The target was a Deinococcus transcriptional regulator with an XRE-family HTH domain.

Target sequence: MAKAKEVKTLEEWRAHRGLTVQAMADAAGLTRGAMGDYIKGRKEPGIRLAYRIAGALGVDVTQIANWRPESGGERGSASEDLAAASR

Starting minibinder sequence: SRERLRRYYRRLRRYLYQLFEEFVKAEELLDLEERLRRRREAFETFEEVFYRFRKLSRENGFASESTLREMEEVKEEGEREVRELEEKVRRQ

Predicted starting complex, target first:
């Protein structure tokens, strides 16, 4: 039976890995201040940076709660919104 | 409302991450024709969603221009990778 992947916030992952904000920032190629902004939700990364931050935590981007859509039908909702907009 | 637009923005962003992950995962497929089919499908959807995301972001001041430029570079790289894969399939 396939294991469900754990999902945590950036702060929860940082604490789980025993990383300081500085160590996490270093691993992602960011300043400590910039990493703090992502942890607190003041900034949202692009795609490459999101993968670097996830890589610093040893997880997939999809395992980071901060960047998941709200619960429910997020997958279907985004597709519906796109289809409506394209018309 | 602005809160509805921000929620929609987050949904588009999440979808872009998902499509990128699907695009990356499809590179692991051994069958070149299936690899191309899956990568092309993911990329085409990614491109369409990215244009909507960019428009929404610019109209409302959501994503910064540097973030949009980075994501556009990701799109451009994906386009090149699909073209290279198309050529590989043609040579088989």
């Amino acid at each position: 039976m396939a294991k469900a992947k754990e999902v945590k916030t950036l702060e929860e992952w940082r604490a789980h890995r025993g990383l300081t904000v500085q160590a996490m920032a270093d691993a992602a190629g960011l300043t400590r201040g910039a990493m703090g902004d992502y942890i607190k939700g003041r900034k949202e990364p692009g795609i490459r940076l999101a993968y670097r931050i996830a890589g610093a935590l040893g997880v997939d981007v999809t395992q980071i709660a901060n960047w998941r859509p709200e619960s429910g039908g997020e997958r279907g909702s985004a597709s519906e919104d796109l289809a409506a907009a394209s018309r | 409302s602005r809160e509805r637009l921000r929620r929609y923005y987050r949904r588009l962003r999440r979808y872009l991450y998902q499509l990128f992950e699907e695009f990356v995962k499809a590179e692991e497929l051994l069958d070149l024709e299936e690899r191309l089919r899956r990568r092309r499908e993911a990329f085409e959807t990614f491109e369409e969603v990215f244009y909507r995301f960019r428009k929404l972001s610019r109209e409302n001041g959501f994503a910064s221009e540097s973030t949009l430029r980075e994501m556009e570079e990701v799109k451009e790289e994906g386009e090149r990778e699909v073209r290279e894969l198309e050529e590989k399939v043609r040579r088989q």

All structures and binding effects described here were predicted by computation, not measured in a laboratory.

The first mutant carried F20→N, in the binder's first helix, and was predicted to be deleterious. F20 had rested against the target's I47 and Y51, and with asparagine there the binder could not be placed reliably. A small polar amide was probably a poor replacement for a ring lying on two largely nonpolar side chains. The starting design remained the template, the best design so far and the basis for the next mutant.

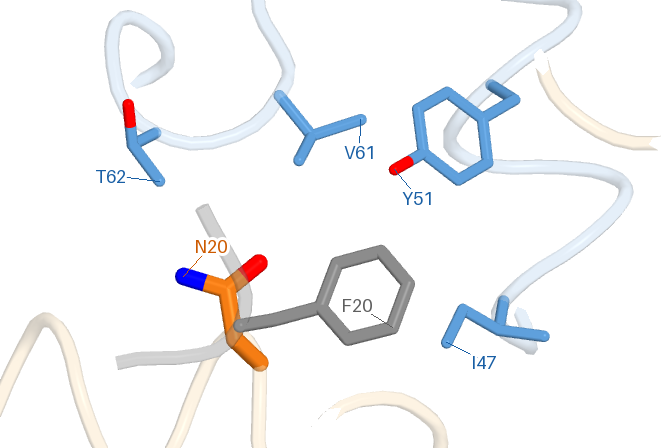
F20→N is shown near target I47, Y51, V61 and T62, with the old side chain in gray, the new one in orange and target residues in blue. Only one of the repeated predictions is pictured each time, with dashes for its possible hydrogen bonds; the description keeps to bonds found in a majority of the models.

Next came R14→F, also in the first helix, which was predicted to be strongly beneficial. The arginine had lain against the target's T62, R68 and P69, bringing its positive charge close to that of R68. Phenylalanine covered the same three residues without a charge, so it likely kept the packing while removing a repulsion. Elsewhere, binder Y17 gained a backbone hydrogen bond to target Y51, and binder R13 lost its packing against target E44. This mutant became the template.

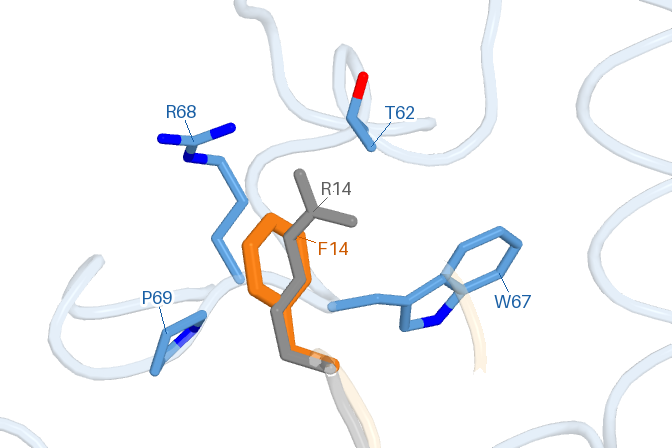
R14→F is shown with target T62, W67, R68 and P69.

The same substitution one residue earlier, R13→F, was predicted to be strongly deleterious. R13 had formed a salt bridge with the target's E44, and the mutant had no dependable binding arrangement. The two neighboring arginines apparently had very different roles: one had faced a like charge, whereas this one had an acidic partner that phenylalanine could not satisfy.

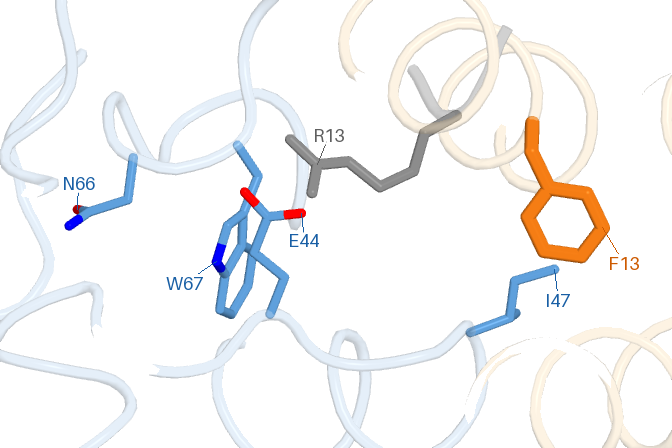
R13→F is overlaid on the template's pose, beside target E44, I47, N66 and W67.

In the second helix, F46→W was predicted to be deleterious. Phenylalanine had packed against the target's I47, but tryptophan only grazed it, suggesting that the larger ring could not settle into the same place. New contacts from binder R11 to target D81, including a salt bridge, and from binder Y15 to target A78 did not compensate.

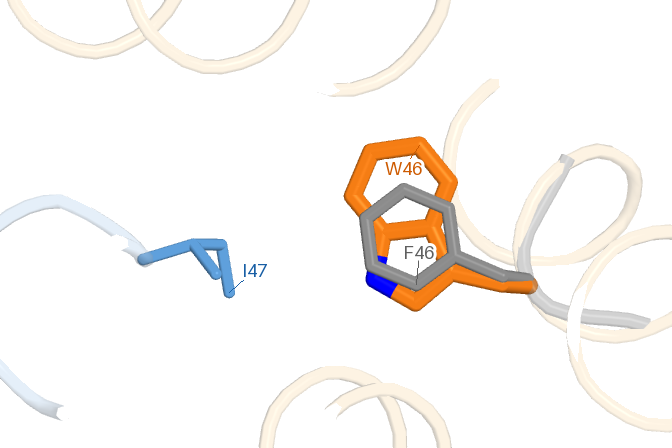
F46→W is shown next to target I47.

For E73→R, in the third helix, the predicted effect was neutral. The glutamate had only brushed the target's R48, and the arginine made no lasting contact, so the position was probably too peripheral for a charge reversal to matter. The salt bridge from binder R11 to target D81 appeared again, and the template was kept.

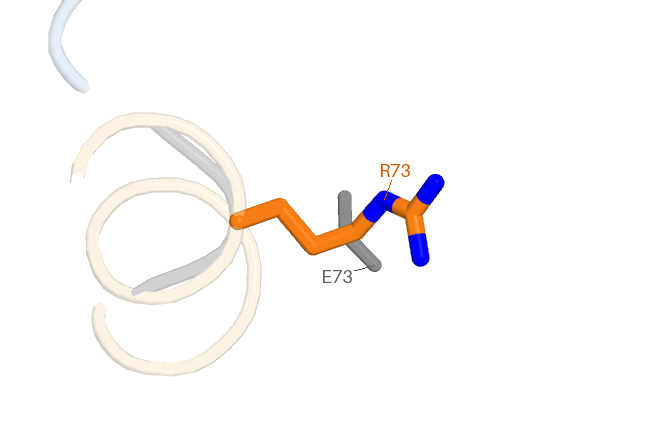
E73→R is shown with no target residue close enough to draw.

A double mutant in the first helix, E21→Q with V24→E, was predicted to be beneficial. E21 had made a backbone hydrogen bond to the target's Y51, but it also held a negative charge near the target's D60. Glutamine, similar in size but uncharged, formed a hydrogen bond to D60. Position 24 had no stable contact before or after. Target E74 also gained a salt bridge with binder R7, while coming near the like charge of binder E3. Turning a repulsion at D60 into a hydrogen bond was a plausible explanation, although neither substitution was tested alone. Both were carried into the template.

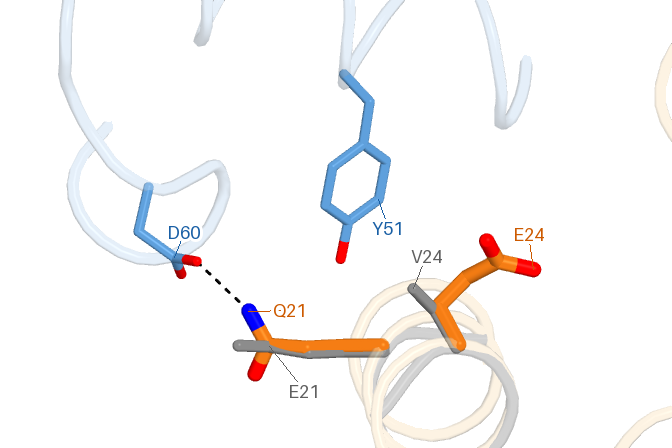
E21→Q and V24→E are shown with target Y51 and D60.

Pairing Y15→N in the first helix with E48→K in the second was predicted to be neutral. Neither position engaged the target steadily with either side chain. Binder E3 and R7 lost their interactions with target E74, and binder R10 stopped packing against target P69, at no evident net cost. Neither substitution was kept.

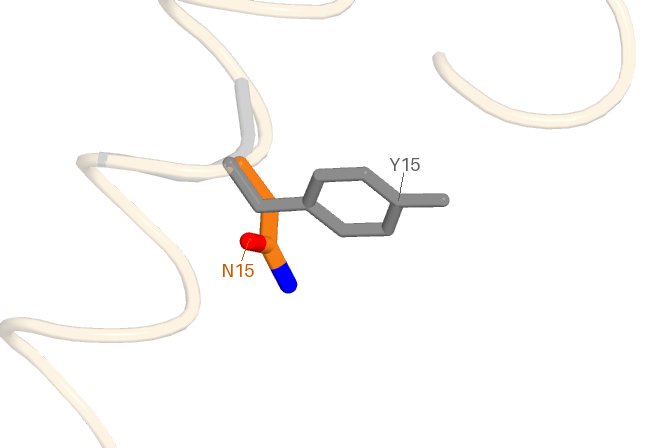
Y15→N is shown with no target residue within drawing range.

Near the start of the first helix, R7→Q was predicted to be neutral as well. The arginine had leaned on the target's E74 and formed a salt bridge with it, while glutamine found no regular partner. Binder E3 no longer approached that glutamate, and binder R10 lost a hydrogen bond to the backbone of target P69. Either the salt bridge was worth little, or its loss was offset by losing a repulsion. The template stayed as it was.

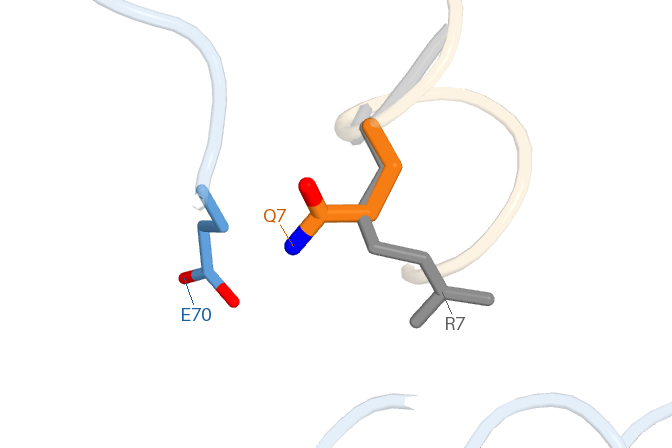
R7→Q is shown near the target's E70.

The substitution F20→Y was predicted to be neutral. Tyrosine lay against the target's I47 and Y51 just as phenylalanine had, and the only loss elsewhere was the like-charge approach of binder E3 to target E74. Set beside the asparagine mutant, this suggested that the six-membered ring did the work and that an added hydroxyl was simply tolerated. The template retained F20.

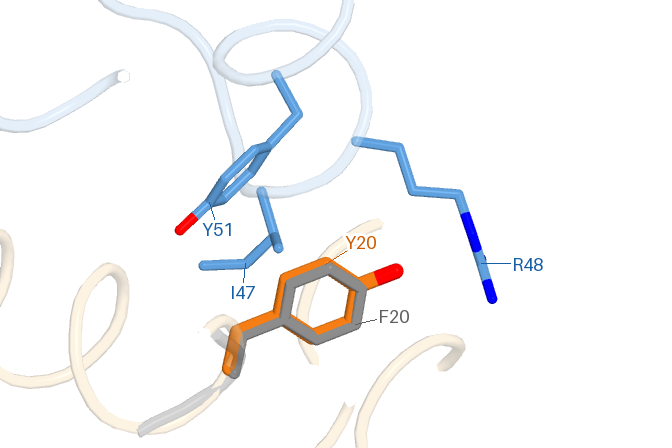
F20→Y is shown with target I47, R48 and Y51.

On the binder's second helix, E48→R also had a neutral predicted effect and was not retained. Neither side chain held on to the target, which probably explained why reversing the charge mattered so little, as with lysine earlier. Once more, binder E3 ceased to lie near target E74.

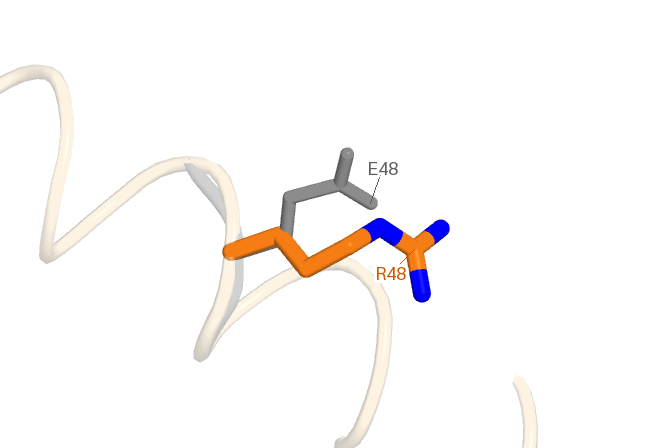
The binder's E48→R is shown without any nearby target residue.

Together, Q18→V in the first helix and R39→K in the second were predicted to be beneficial. Q18 had skimmed the target's Y51 and T62, valine skimmed its V61 and T62, and position 39 stayed out of steady contact. These light touches did not explain the gain, but the binder also shifted. Its R13 now packed against target E44, and its Q21 against target Y51 and D60. In exchange, binder Y17 lost its backbone hydrogen bond to target Y51, and binder E70 its packing against target G46. A shorter side chain at 18 may have let the helix seat better, though the two substitutions were not separated. Both entered the template.

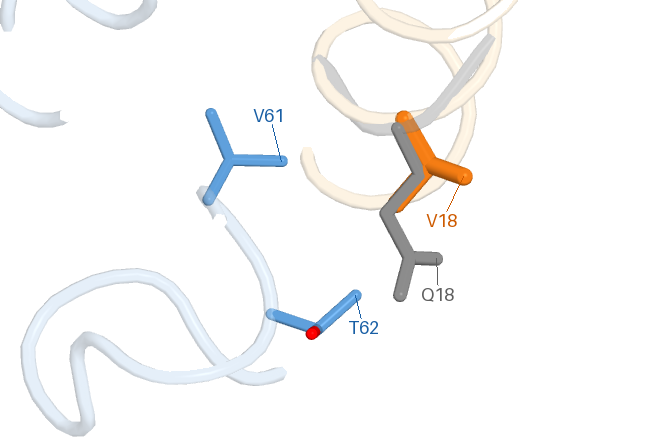
Q18→V is shown beside target V61 and T62.

The mutant combining E3→M and V18→T, both in the first helix, was predicted to be neutral. Position 3 had no steady partner in either form, and threonine touched the target's V61 and T62 as lightly as valine had. Threonine and valine share a small, branched shape, which perhaps counted for more here than polarity. The template was unchanged.

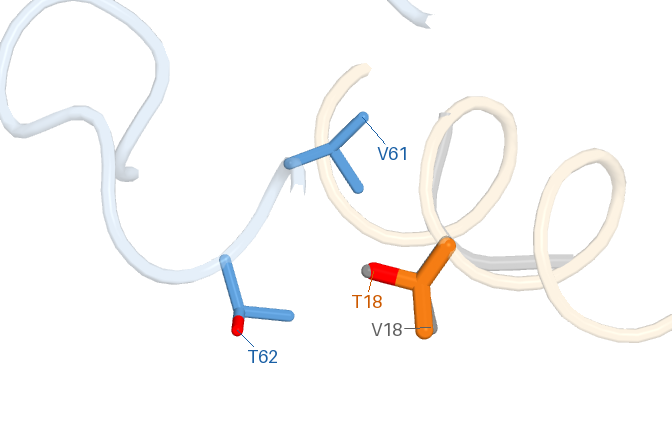
V18→T is shown beside target V61 and T62.

With F20→W, the predicted effect was deleterious. In this template F20 lay against the target's I47, R48 and Y51, whereas tryptophan kept only I47 and Y51. The binder moved, gaining backbone hydrogen bonds to target Y51 and a contact with target G46. However, binder Y17 lost its packing against target V61, and binder Q21 against target Y51 and D60. The site seemed to suit a single ring, with the bulkier double ring disturbing its neighbors.

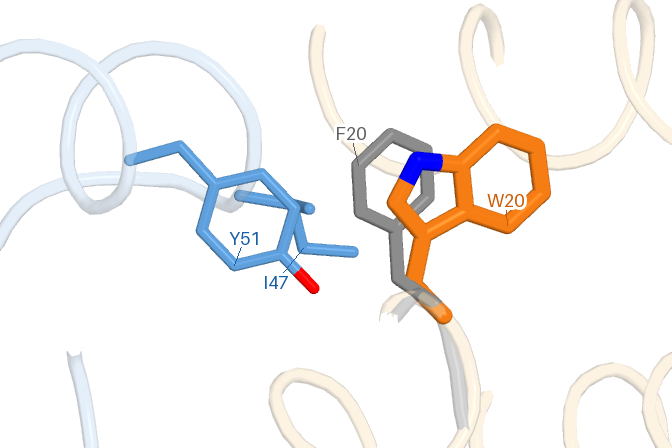
F20→W is shown with target I47 and Y51.

Farther along the first helix, K25→R was predicted to be neutral. Lysine and arginine each formed a salt bridge with the target's D60, so the two positive side chains appeared interchangeable. Lysine stayed in the template.

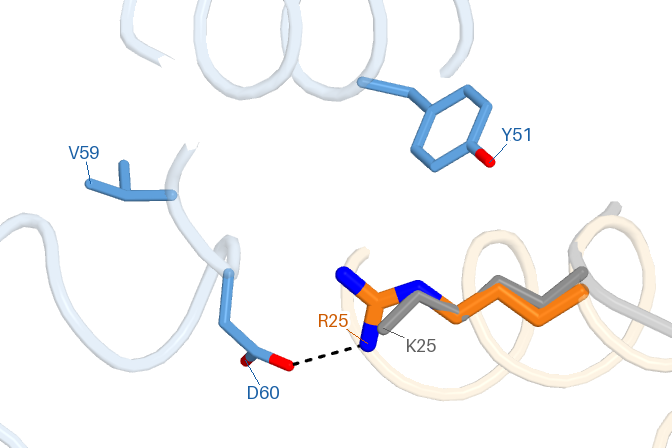
K25→R is shown with target Y51, V59 and D60.

In the same helix, Y9→W was predicted to be strongly deleterious. Tyrosine had both packed against the target's E44 and formed a hydrogen bond to it, while tryptophan made no persistent contact. The binder shifted, and its Q21, about three turns away, lost both its packing against target V61 and its hydrogen bond to that residue's backbone. Tryptophan can donate a hydrogen bond too, but presumably not from the spot reached by the tyrosine hydroxyl.

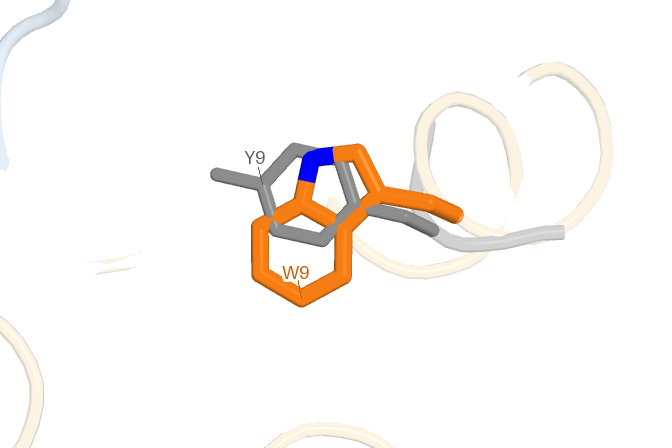
Y9→W is shown with no target residue near enough to include.

The pair R13→Y and Q21→L was predicted to be strongly deleterious. In the template, R13 packed against target E44 and formed a salt bridge with it. Q21 nestled among target Y51, D60 and V61, with hydrogen bonds to D60 and the V61 backbone. The mutant could not be positioned with confidence, so its contacts were unknown. Tyrosine lacks the positive charge and leucine the amide, and either loss could have contributed, although R13→F had already suggested that an aromatic ring at 13 was costly by itself.

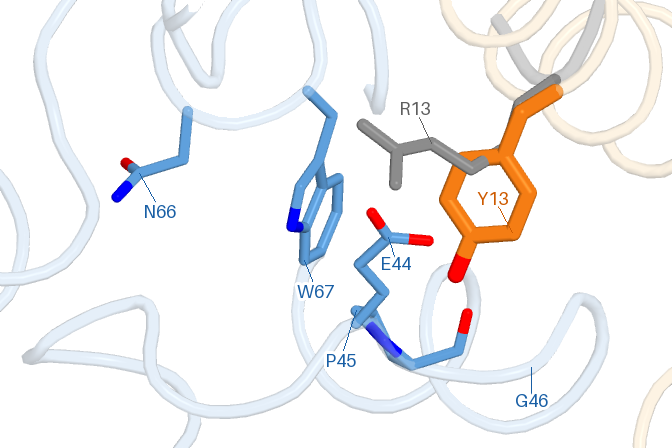
R13→Y is overlaid on the template's pose, beside target E44, P45, G46, N66 and W67.

The first-helix pair F14→L and K25→E was predicted to be neutral. Leucine kept only target R68 of the three residues that phenylalanine had covered. Glutamate at 25 gave up the salt bridge to target D60 and merely brushed target Y51. The binder shifted, bringing its R7 against target E70. The contacts did not explain why these losses cost so little, but the result fitted the idea that removing the charge at 14 had mattered more than adding a ring. The template was kept.

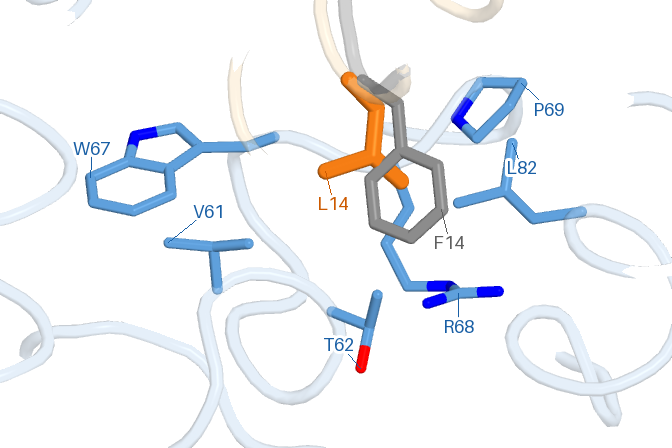
F14→L is shown with target V61, T62, W67, R68, P69 and L82.

Combining E3→N with Q21→I was predicted to be strongly deleterious. Position 3 again had no steady contact. Isoleucine at 21 kept the packing against target Y51 but lost the contacts with D60 and V61, including both hydrogen bonds. As the binder shifted, its M71 reached target G46, but its E24 left target Y51 and its K25 lost the salt bridge to target D60. The missing amide at 21 seemed the likelier cause, though this double mutant did not isolate it.

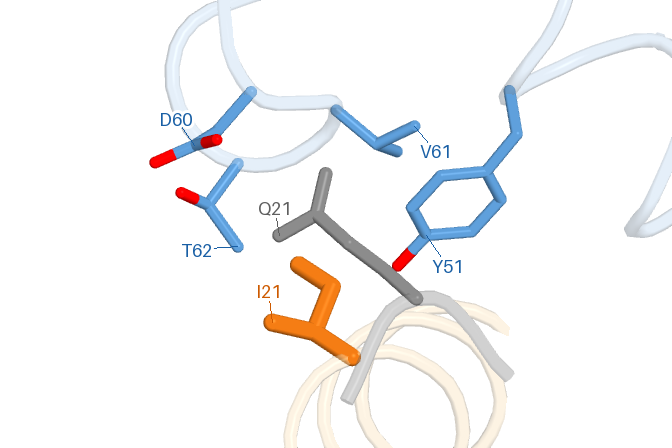
Q21→I is shown with target Y51, D60, V61 and T62.

For Q21→R with F46→L, the predicted effect was strongly deleterious. Arginine formed a salt bridge with target D60 but lost glutamine's contacts with target V61, while leucine no longer reached target I47. The binder moved, and its Y17, E24 and K25 lost contacts with target V61, Y51 and D60, respectively. Either substitution could have been responsible.

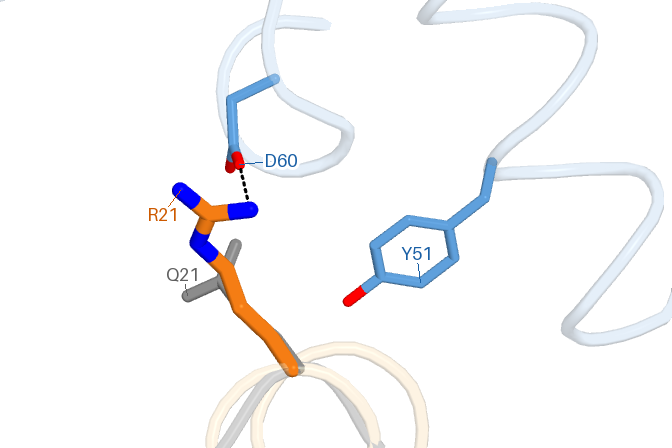
Q21→R is shown with target Y51 and D60.

The best design carried R14→F, Q18→V, E21→Q, V24→E and R39→K. It was predicted to bind far better than the starting design, with a confidently modelled interface.

Final sequence: SRERLRRYYRRLRFYLYVLFQEFEKAEELLDLEERLRRKREAFETFEEVFYRFRKLSRENGFASESTLREMEEVKEEGEREVRELEEKVRRQ

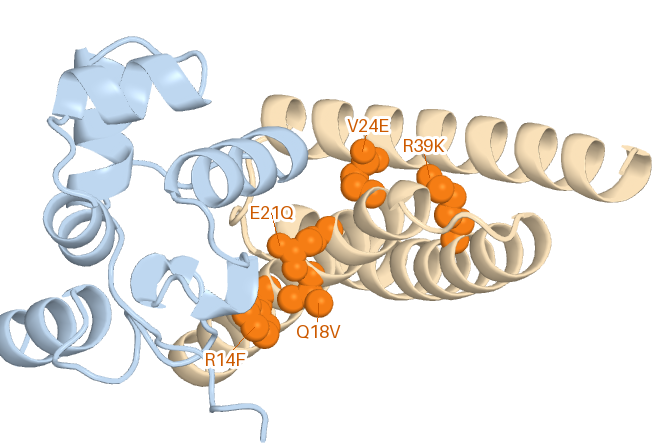
The final complex is shown with the target in pale blue, the binder in pale orange and the substituted side chains as orange spheres.

The predictions favored a first helix that met target E44 with tyrosine at 9 and arginine at 13, and placed an uncharged, nonpolar residue at 14 beside target R68. They favored phenylalanine or tyrosine at 20 against target I47 and Y51, supported by phenylalanine at 46. From paired substitutions, they also favored a small branched residue at 18 and glutamine at 21, bridging target D60 and the V61 backbone. Binder Y17 lay against target I47, A50, V61 and W67, and binder M71, V74 and E77 met target I47 or R48, but these four were never varied. The predictions disfavored like charges facing target R68 from position 14 or target D60 from position 21, aromatic rings at 13, asparagine at 20, and tryptophan at 9, 20 or 46.